The target is a helix-turn-helix transcriptional regulator from Bacteroidales, possibly a single domain of it.

Target sequence: MIREAIKNRIADLGLSQREICSYAGMRAQNLSSFLCGTRSFSMRKLSALLGILGLTVGDARHVVGKYPPAEIYLAVADRISERGLKLRELSSLCSVNESSLSLFLKGRRLLELESLERVMTALGLELVSYGRPQLL

Starting binder sequence: MSREERRERKRRRLLRLFYELLRLALADEDDDDDGGGGDDADADEAIRLAQRAYFALIQGISEKEVEKYKKRLEKFLKKMKKKKKKKKKKQ

A model of the two together, with the target as the first chain:
Amino acid sequence: MIREAIKNRIADLGLSQREICSYAGMRAQNLSSFLCGTRSFSMRKLSALLGILGLTVGDARHVVGKYPPAEIYLAVADRISERGLKLRELSSLCSVNESSLSLFLKGRRLLELESLERVMTALGLELVSYGRPQLL
Amino acid sequence: MSREERRERKRRRLLRLFYELLRLALADEDDDDDGGGGDDADADEAIRLAQRAYFALIQGISEKEVEKYKKRLEKFLKKMKKKKKKKKKKQ
């Protein structure tokens, strides 16, 4: 989900991985390994990458682009509230323990990528464009 | 200078601040599993502020809000550069 959406966005924008790494000051090997699935990114690196690509978490309704990617936990919190879900219910739906969800929603912990994907799937959230990237 | 030129100059200045701050925040190879240490808190806040400014620019919110974020970014950029400079001297 997330890795594939990022690969597709990069292709759509016509950017090379080298170009993206140049803007963010990332090592090309780290981006390549992340996209291949052999490496994970920290919250800081993932949010920075999404930001460069003009991507965030949302849906097509009207919460699209409400929060920058460094604050995607707020988008998740809003969707939980919109659906009237208790944290216990979400934990059961996405198979992510309640304490991890609580810390994630407070912005204090990044979920593992796979866990984040399960949360997003359970809530009908996806990576969406918030605009065309502005480059130098 | 025309209004269009002034607006474009401000846009590019914000973009330079955004990318410069990202590079500083991500340059540290010590992105360990600490997750919330004091040093990382400044980097995390810097990324958050930078992205709010960039997001505002792309979403087209008011020039007042863009200027507000630009000033905050300049402050954090100065802080991050000072921190890196101190690290280098200790080595």

Every structure and every change in binding described here is a computed prediction, not a measurement.

## Variant 1

What does Y19L + E29K + D40N do to the starting binder? It gives a predicted loss, and the parent sequence stays. In the binder's first helix, Y19 lies against target Y23, L135 and L136 and hydrogen-bonds to the Q134 backbone, whereas leucine reaches only Y23. K29 finds no lasting partner, and N40 gives up a backbone hydrogen bond to target R44. Reduced hydrophobic coverage at 19 is a plausible cause.

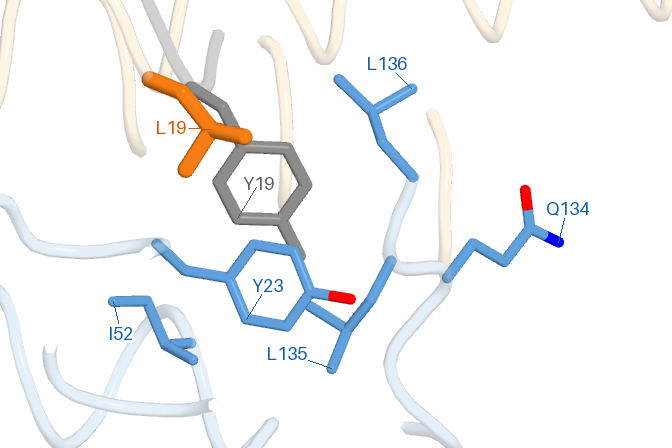
Y19L beside target Y23, Q134, L135 and L136, with the old side chain gray, the new one orange and target residues blue. Here and below, any dashes link polar atoms that lie close in one sampled model; some don't hold up in repeat predictions, and the text doesn't count them.

## Variant 2

How does Y19F + D40N compare? It is expected to be a stronger binder and becomes the parent sequence. Phenylalanine loses the hydrogen bond but still covers target Y23, L135 and L136, suggesting that the ring matters more than the hydroxyl. N40 only grazes target R44, while binder E29 gains contact with target K45. Since variant 1 also carries D40N, the difference between them lies at binder position 19, 29 or both.

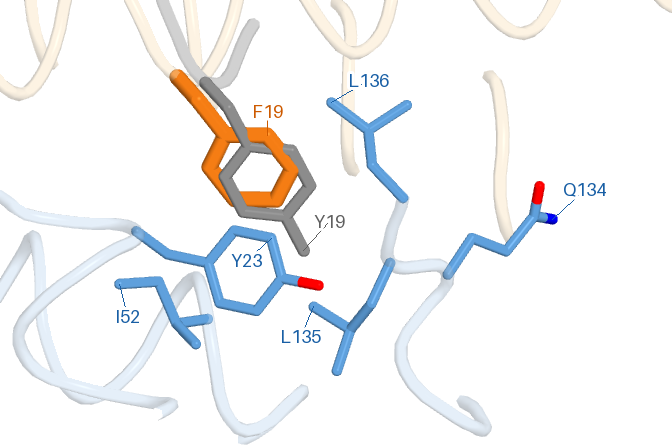
Y19F with target Y23, Q134, L135 and L136.

## Variant 3

What follows from G37Q + F55V? The result is a predicted loss, so neither is kept. F55, in the binder's second helix, spreads across the target loop from G65 to P68 and touches Y130. Valine retains only P68 and Y130, probably being too short for this broad surface. The new contact between binder Q37 and target L110 does not appear to compensate.

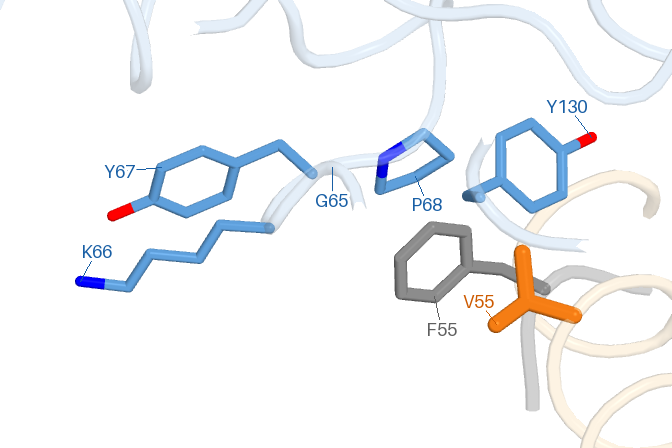
F55V with target G65, K66, Y67, P68 and Y130.

## Variant 4

How does L26R + R52F fare? It brings a large predicted loss, with no reliable bound structure, and is dropped. In the parent, binder L26 rests against target M26, R44 and K45, and binder R52 forms a salt bridge with target E71. The substitutions would put a positive charge beside basic residues and remove a charge pair, and either could be responsible.

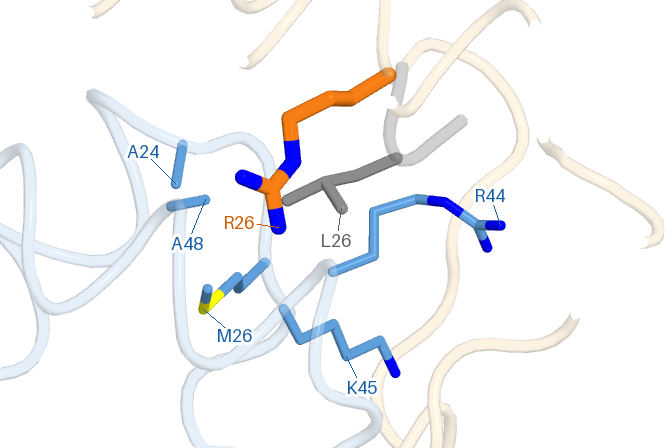
L26R near target M26, R44 and K45, with the variant laid onto the earlier design's pose.

## Variant 5

What about L26F + D31S? This variant is expected to be a weaker binder, leaving the parent unchanged. F26 picks up target A24 and A48 but loses R44. In the binder's loop, D31 has a salt bridge to target R27 and hydrogen bonds to N30 and R39, and serine keeps none of them. The loss may owe as much to that missing acid as to the bulky ring.

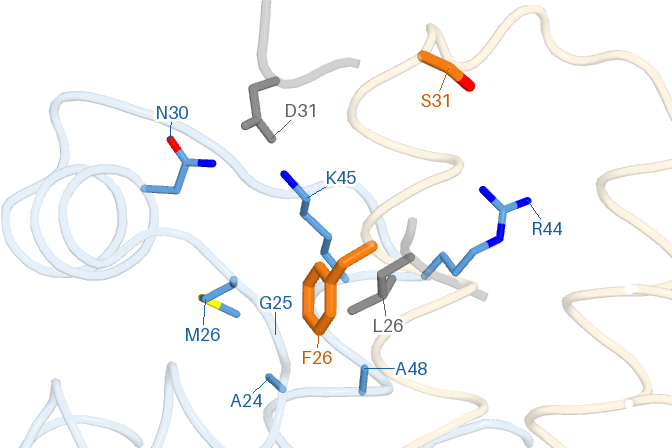
L26F + D31S with target A24, M26, N30, R44, K45 and A48.

## Variant 6

What happens with L26Y + G36D? A predicted loss rules it out. Y26 hydrogen-bonds to the target R44 backbone and reaches A48, but leaves M26, while binder E29 loses its hold on target S42 and K45. Binder position 36 has no stable contact before or after. The tyrosine may therefore disturb its neighbor's interactions, costing more than its new hydrogen bond returns.

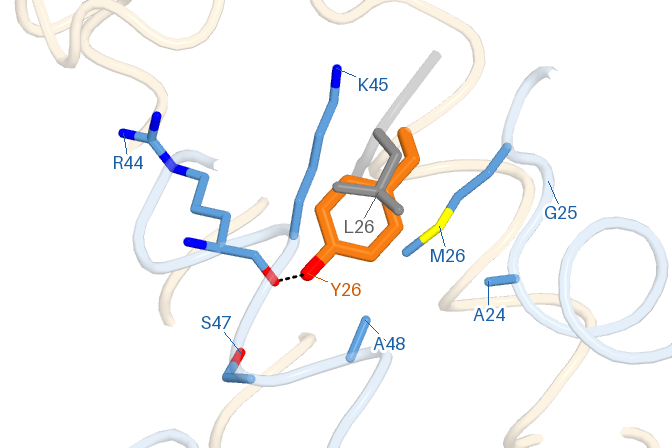
L26Y with target M26, R44, K45 and A48.

## Variant 7

Where does L15A + L57E lead? It leads to a large predicted loss and is discarded. Binder L15 lies against target Q134 and L136, and binder L57 against Q134. Alanine scarcely reaches Q134, glutamate makes no lasting contact, and binder R16 and F19 both lose target L136. Removing these leucines seems to loosen the grip on the target's C-terminal tail.

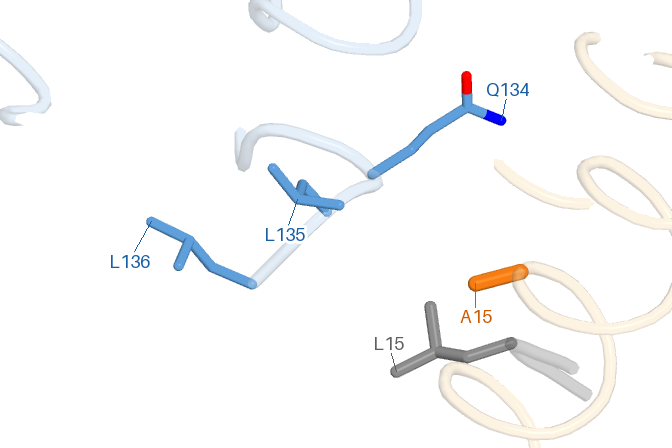
L15A with target Q134, L135 and L136.

## Variant 8

What is the effect of R48Y + Q59W? The variant is expected to be a much weaker binder, and the parent stands. In the parent, binder R48 touches target E71, and binder Q59 hydrogen-bonds to the target Y130 backbone. Large rings may fit these polar sites poorly, but the variant cannot be placed reliably, so contacts cannot settle the cause.

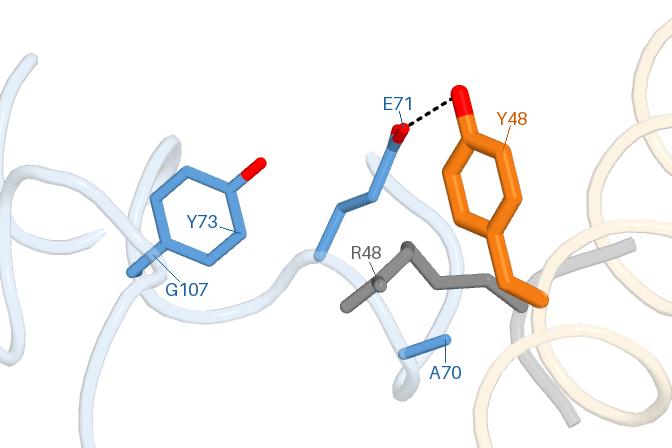
R48Y with target A70, E71, Y73 and G107.

## Variant 9

How does the binder respond to L22P + F55Y + L57F? There is a large predicted loss, with no trustworthy complex, and nothing carries forward. The parent's L22 meets target A48 and I52, its F55 covers the target loop around Y67, and its L57 touches target Q134. Proline is the leading suspect, because it removes a hydrophobic contact and tends to break helices.

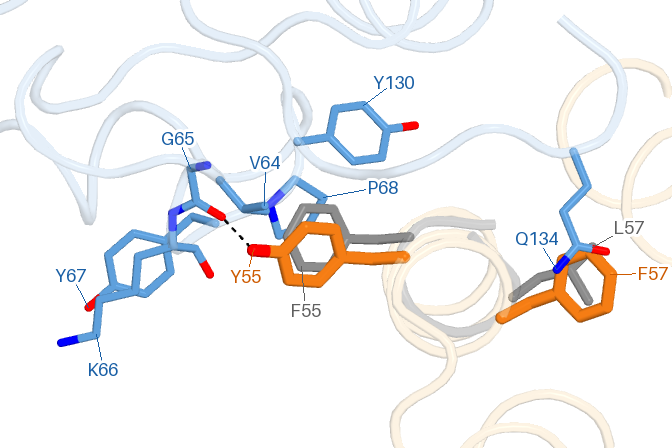
F55Y + L57F with target G65, K66, Y67, P68, Y130 and Q134.

## Variant 10

What comes of G38Q + A43L + Q51E? A large predicted loss leaves the parent in place. Binder positions 38 and 43 both lose touch with target R44, as do binder L26, E29 and I47. Binder Q51 hydrogen-bonds to the backbone of target S47 and A70, but glutamate keeps only the bond to A70. Disruption around target R44 and a charge on an uncharged surface may both contribute.

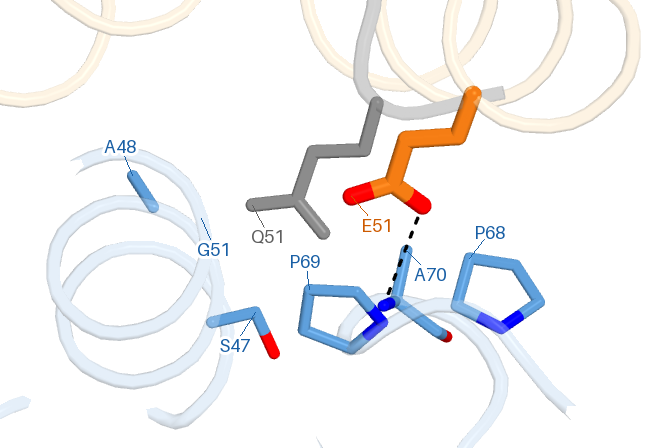
Q51E with target S47, P68, P69 and A70.

## Variant 11

What does L22K + E29A + I58V do? It is expected to be a far weaker binder, with no dependable bound structure, and is set aside. Lysine would bring a charge to hydrophobic target A48 and I52. Alanine cannot reproduce binder E29's hydrogen bond to target S42 or its salt bridge to R44. Valine shortens the side chain facing target Y130 and G131, chemically the mildest of these changes.

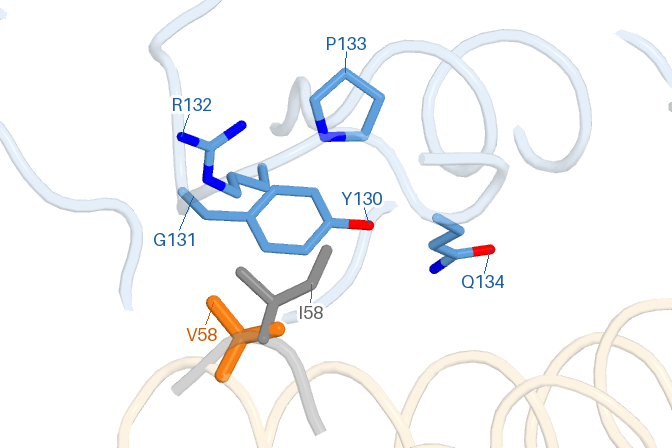
I58V with target Y130, G131, R132 and P133.

## Variant 12

How does E29Q + D31V perform? It shows a predicted loss and is not retained. Q29 still hydrogen-bonds to target R44 but cannot form a salt bridge, and V31 loses target R27, N30 and R39. Although binder D33 now pairs with target R39 and K45, the outcome suggests that this basic region prefers the original acids.

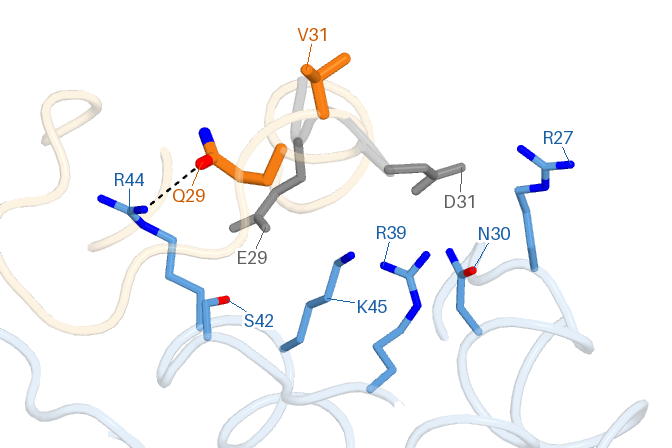
E29Q + D31V with target R27, N30, R39, S42, R44 and K45.

## Variant 13

What results from N40H + Q51M + F55M? A predicted gain makes this the parent sequence. H40 hydrogen-bonds to target R44, which asparagine only brushed. M51 trades glutamine's backbone hydrogen bonds for nonpolar contact with target A48, G51, P69 and A70. M55 loses target G65 but is long enough to keep K66, Y67, P68 and Y130. The gain cannot be assigned to any one substitution.

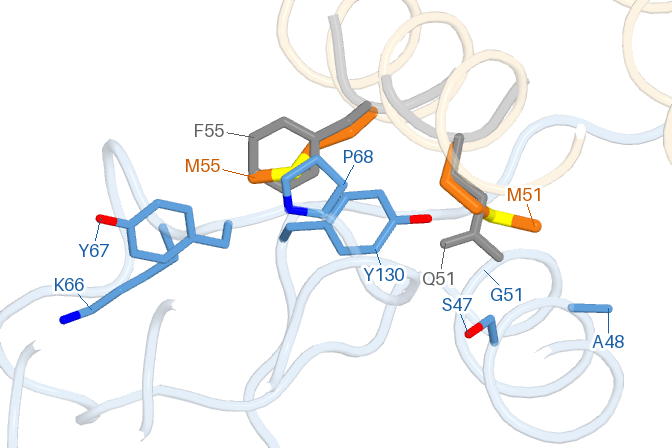
Q51M + F55M with target A48, G51, K66, Y67, P68 and Y130.

## Variant 14

Where does R23Q + A25Q + D44P leave the design? It is expected to be a weaker binder, so the parent remains. Q23 preserves arginine's hydrogen bonds to the backbone of target S22 and Y23. However, Q25 loses a backbone hydrogen bond to target R44, and P44 loses the salt bridge to that same arginine. These losses, plus a proline in the second helix, offer the likeliest explanation.

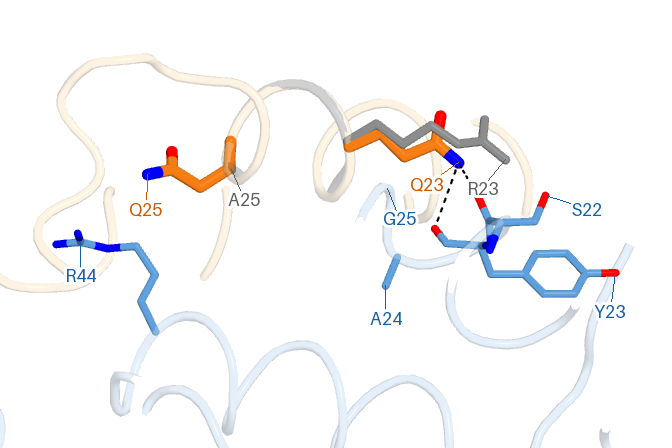
R23Q + A25Q with target S22, Y23, G25 and R44.

## Variant 15

What changes with D34G + I47V + E67D? Predicted binding is about the same, and the parent is kept. Binder positions 34, in the loop, and 67, in the third helix, have no lasting target contact in either form. Valine touches target R44 just as isoleucine does, so the extra carbon seems dispensable.

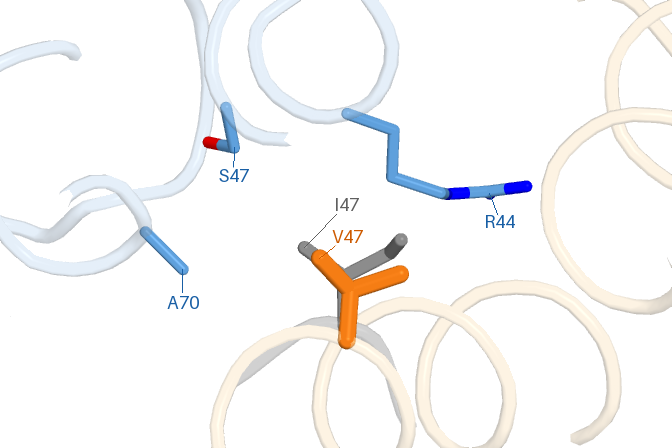
I47V with target R44, S47 and A70.

## Variant 16

And what of I47V + M55Y? There is no appreciable predicted change, so neither is adopted. V47 again maintains contact with target R44. Y55 covers target Y67, P68 and Y130 and adds hydrogen bonds to the backbone of G65 and K66. Those bonds bring no evident advantage here, perhaps because they merely replace bonds to water.

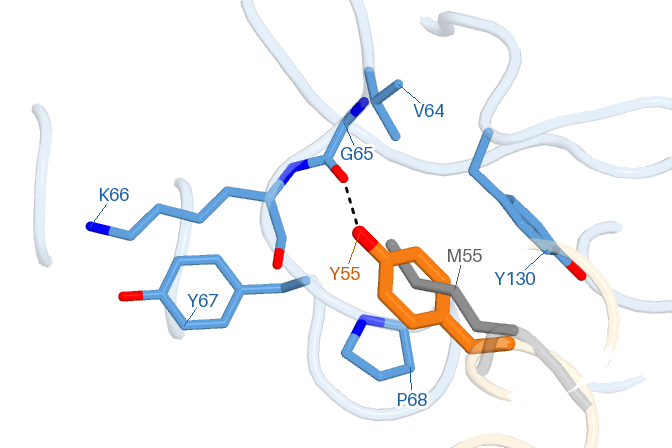
M55Y with target G65, K66, Y67, P68 and Y130.

## Variant 17

How does Y54N + M55Y fare? It is expected to be a stronger binder and becomes the parent sequence. Binder Y54 lies against target G51 and Y130 and hydrogen-bonds to the Q134 backbone. The smaller asparagine keeps G51 and hydrogen-bonds to Y130 instead, while Y55 again bonds to the target G65 and K66 backbone. Because M55Y brings no gain in variant 16, Y54N probably contributes, alone or in partnership with the new tyrosine.

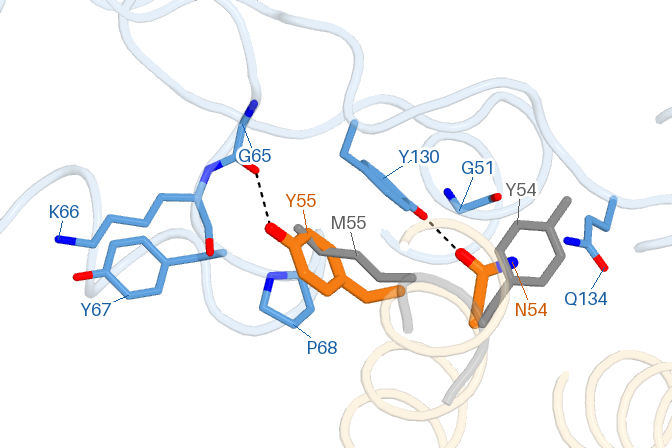
Y54N + M55Y with target G51, G65, K66, Y67, P68, Y130 and Q134.

## Variant 18

What is the outcome of D30E + D34G + I58V? Predicted binding holds roughly level, and the parent stays. E30 loses aspartate's salt bridge to target K45, and binder position 34 remains out of contact. V58 keeps target Y130 and G131 but no longer reaches R132 or P133. The lost contacts appear peripheral, which points toward L22K or E29A as the problem in variant 11.

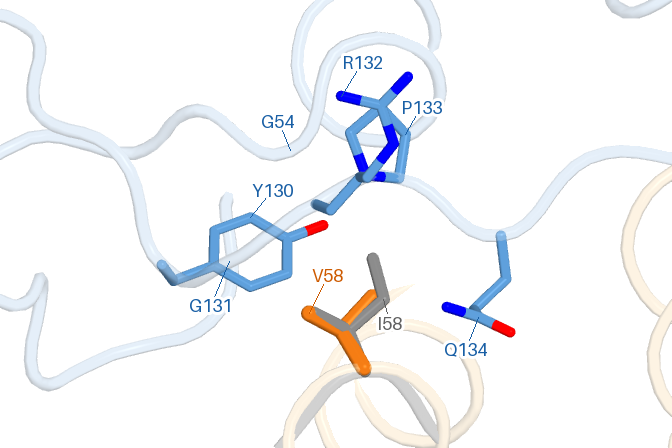
I58V with target Y130, G131, R132 and P133.

## Variant 19

What does D30E + D42P + M51N bring? It makes little predicted difference and is not carried forward. E30 again gives up target K45, and binder position 42 has no stable contact as either residue. N51 loses target G51 but keeps P69 and A70, and hydrogen-bonds to the S47 and A70 backbone as the original glutamine did. Polar bonds seem able to stand in for methionine's nonpolar contact.

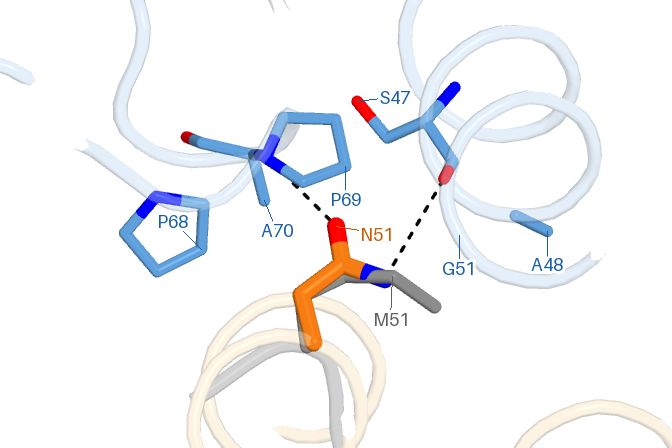
M51N with target S47, G51, P69 and A70.

## What the target wants

The best design is variant 17, with this sequence: MSREERRERKRRRLLRLFFELLRLALADEDDDDDGGGGDHADADEAIRLAMRANYALIQGISEKEVEKYKKRLEKFLKKMKKKKKKKKKKQ

It differs from the start by Y19F + D40H + Q51M + Y54N + F55Y, a large predicted gain overall, and its interface is modelled with confidence.

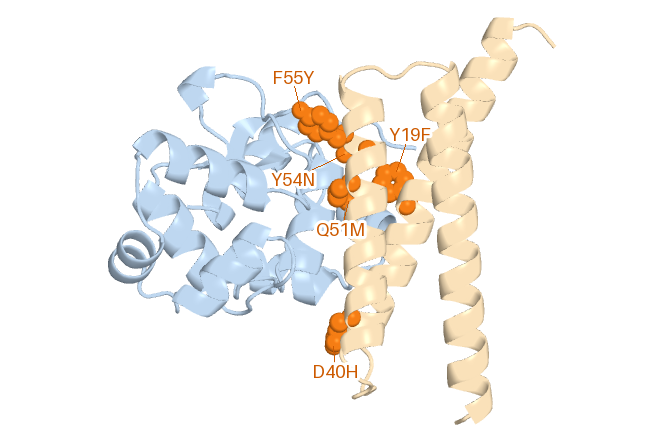
The final complex, with the target pale blue, the binder pale orange and side chains that differ from the start as orange spheres.

Since every variant combines substitutions, preferences at single positions are inferences. Along the binder's first helix, the predictions favor hydrophobic coverage: leucine at 15 and phenylalanine at 19 against the target's tail around L135 and L136, and leucine at 22 against target A48 and I52. Leucine also suits binder position 26, where arginine, phenylalanine and tyrosine all accompany predicted losses.

The target's basic region around R44 and K45 appears to want acids, particularly binder E29 and D44, with D31 also worth keeping. The salt bridge from binder D30 seems optional.

Along the second helix, the predictions favor arginine at 52 opposite target E71 and an uncharged residue such as methionine or asparagine at 51. Position 55 needs a long or aromatic side chain to span the target loop around Y67, and tyrosine does best with asparagine at 54. Binder Q59 supplies a hydrogen bond to the target Y130 backbone, while positions 47 and 58 accept isoleucine or valine.

The predictions argue against shrinking the hydrophobic side chains at binder positions 15, 19 and 55, placing charges at 22, 26 or 51, and putting large rings at 48 and 59 together. Proline is best kept out of helical positions that touch the target, such as 22 and 44.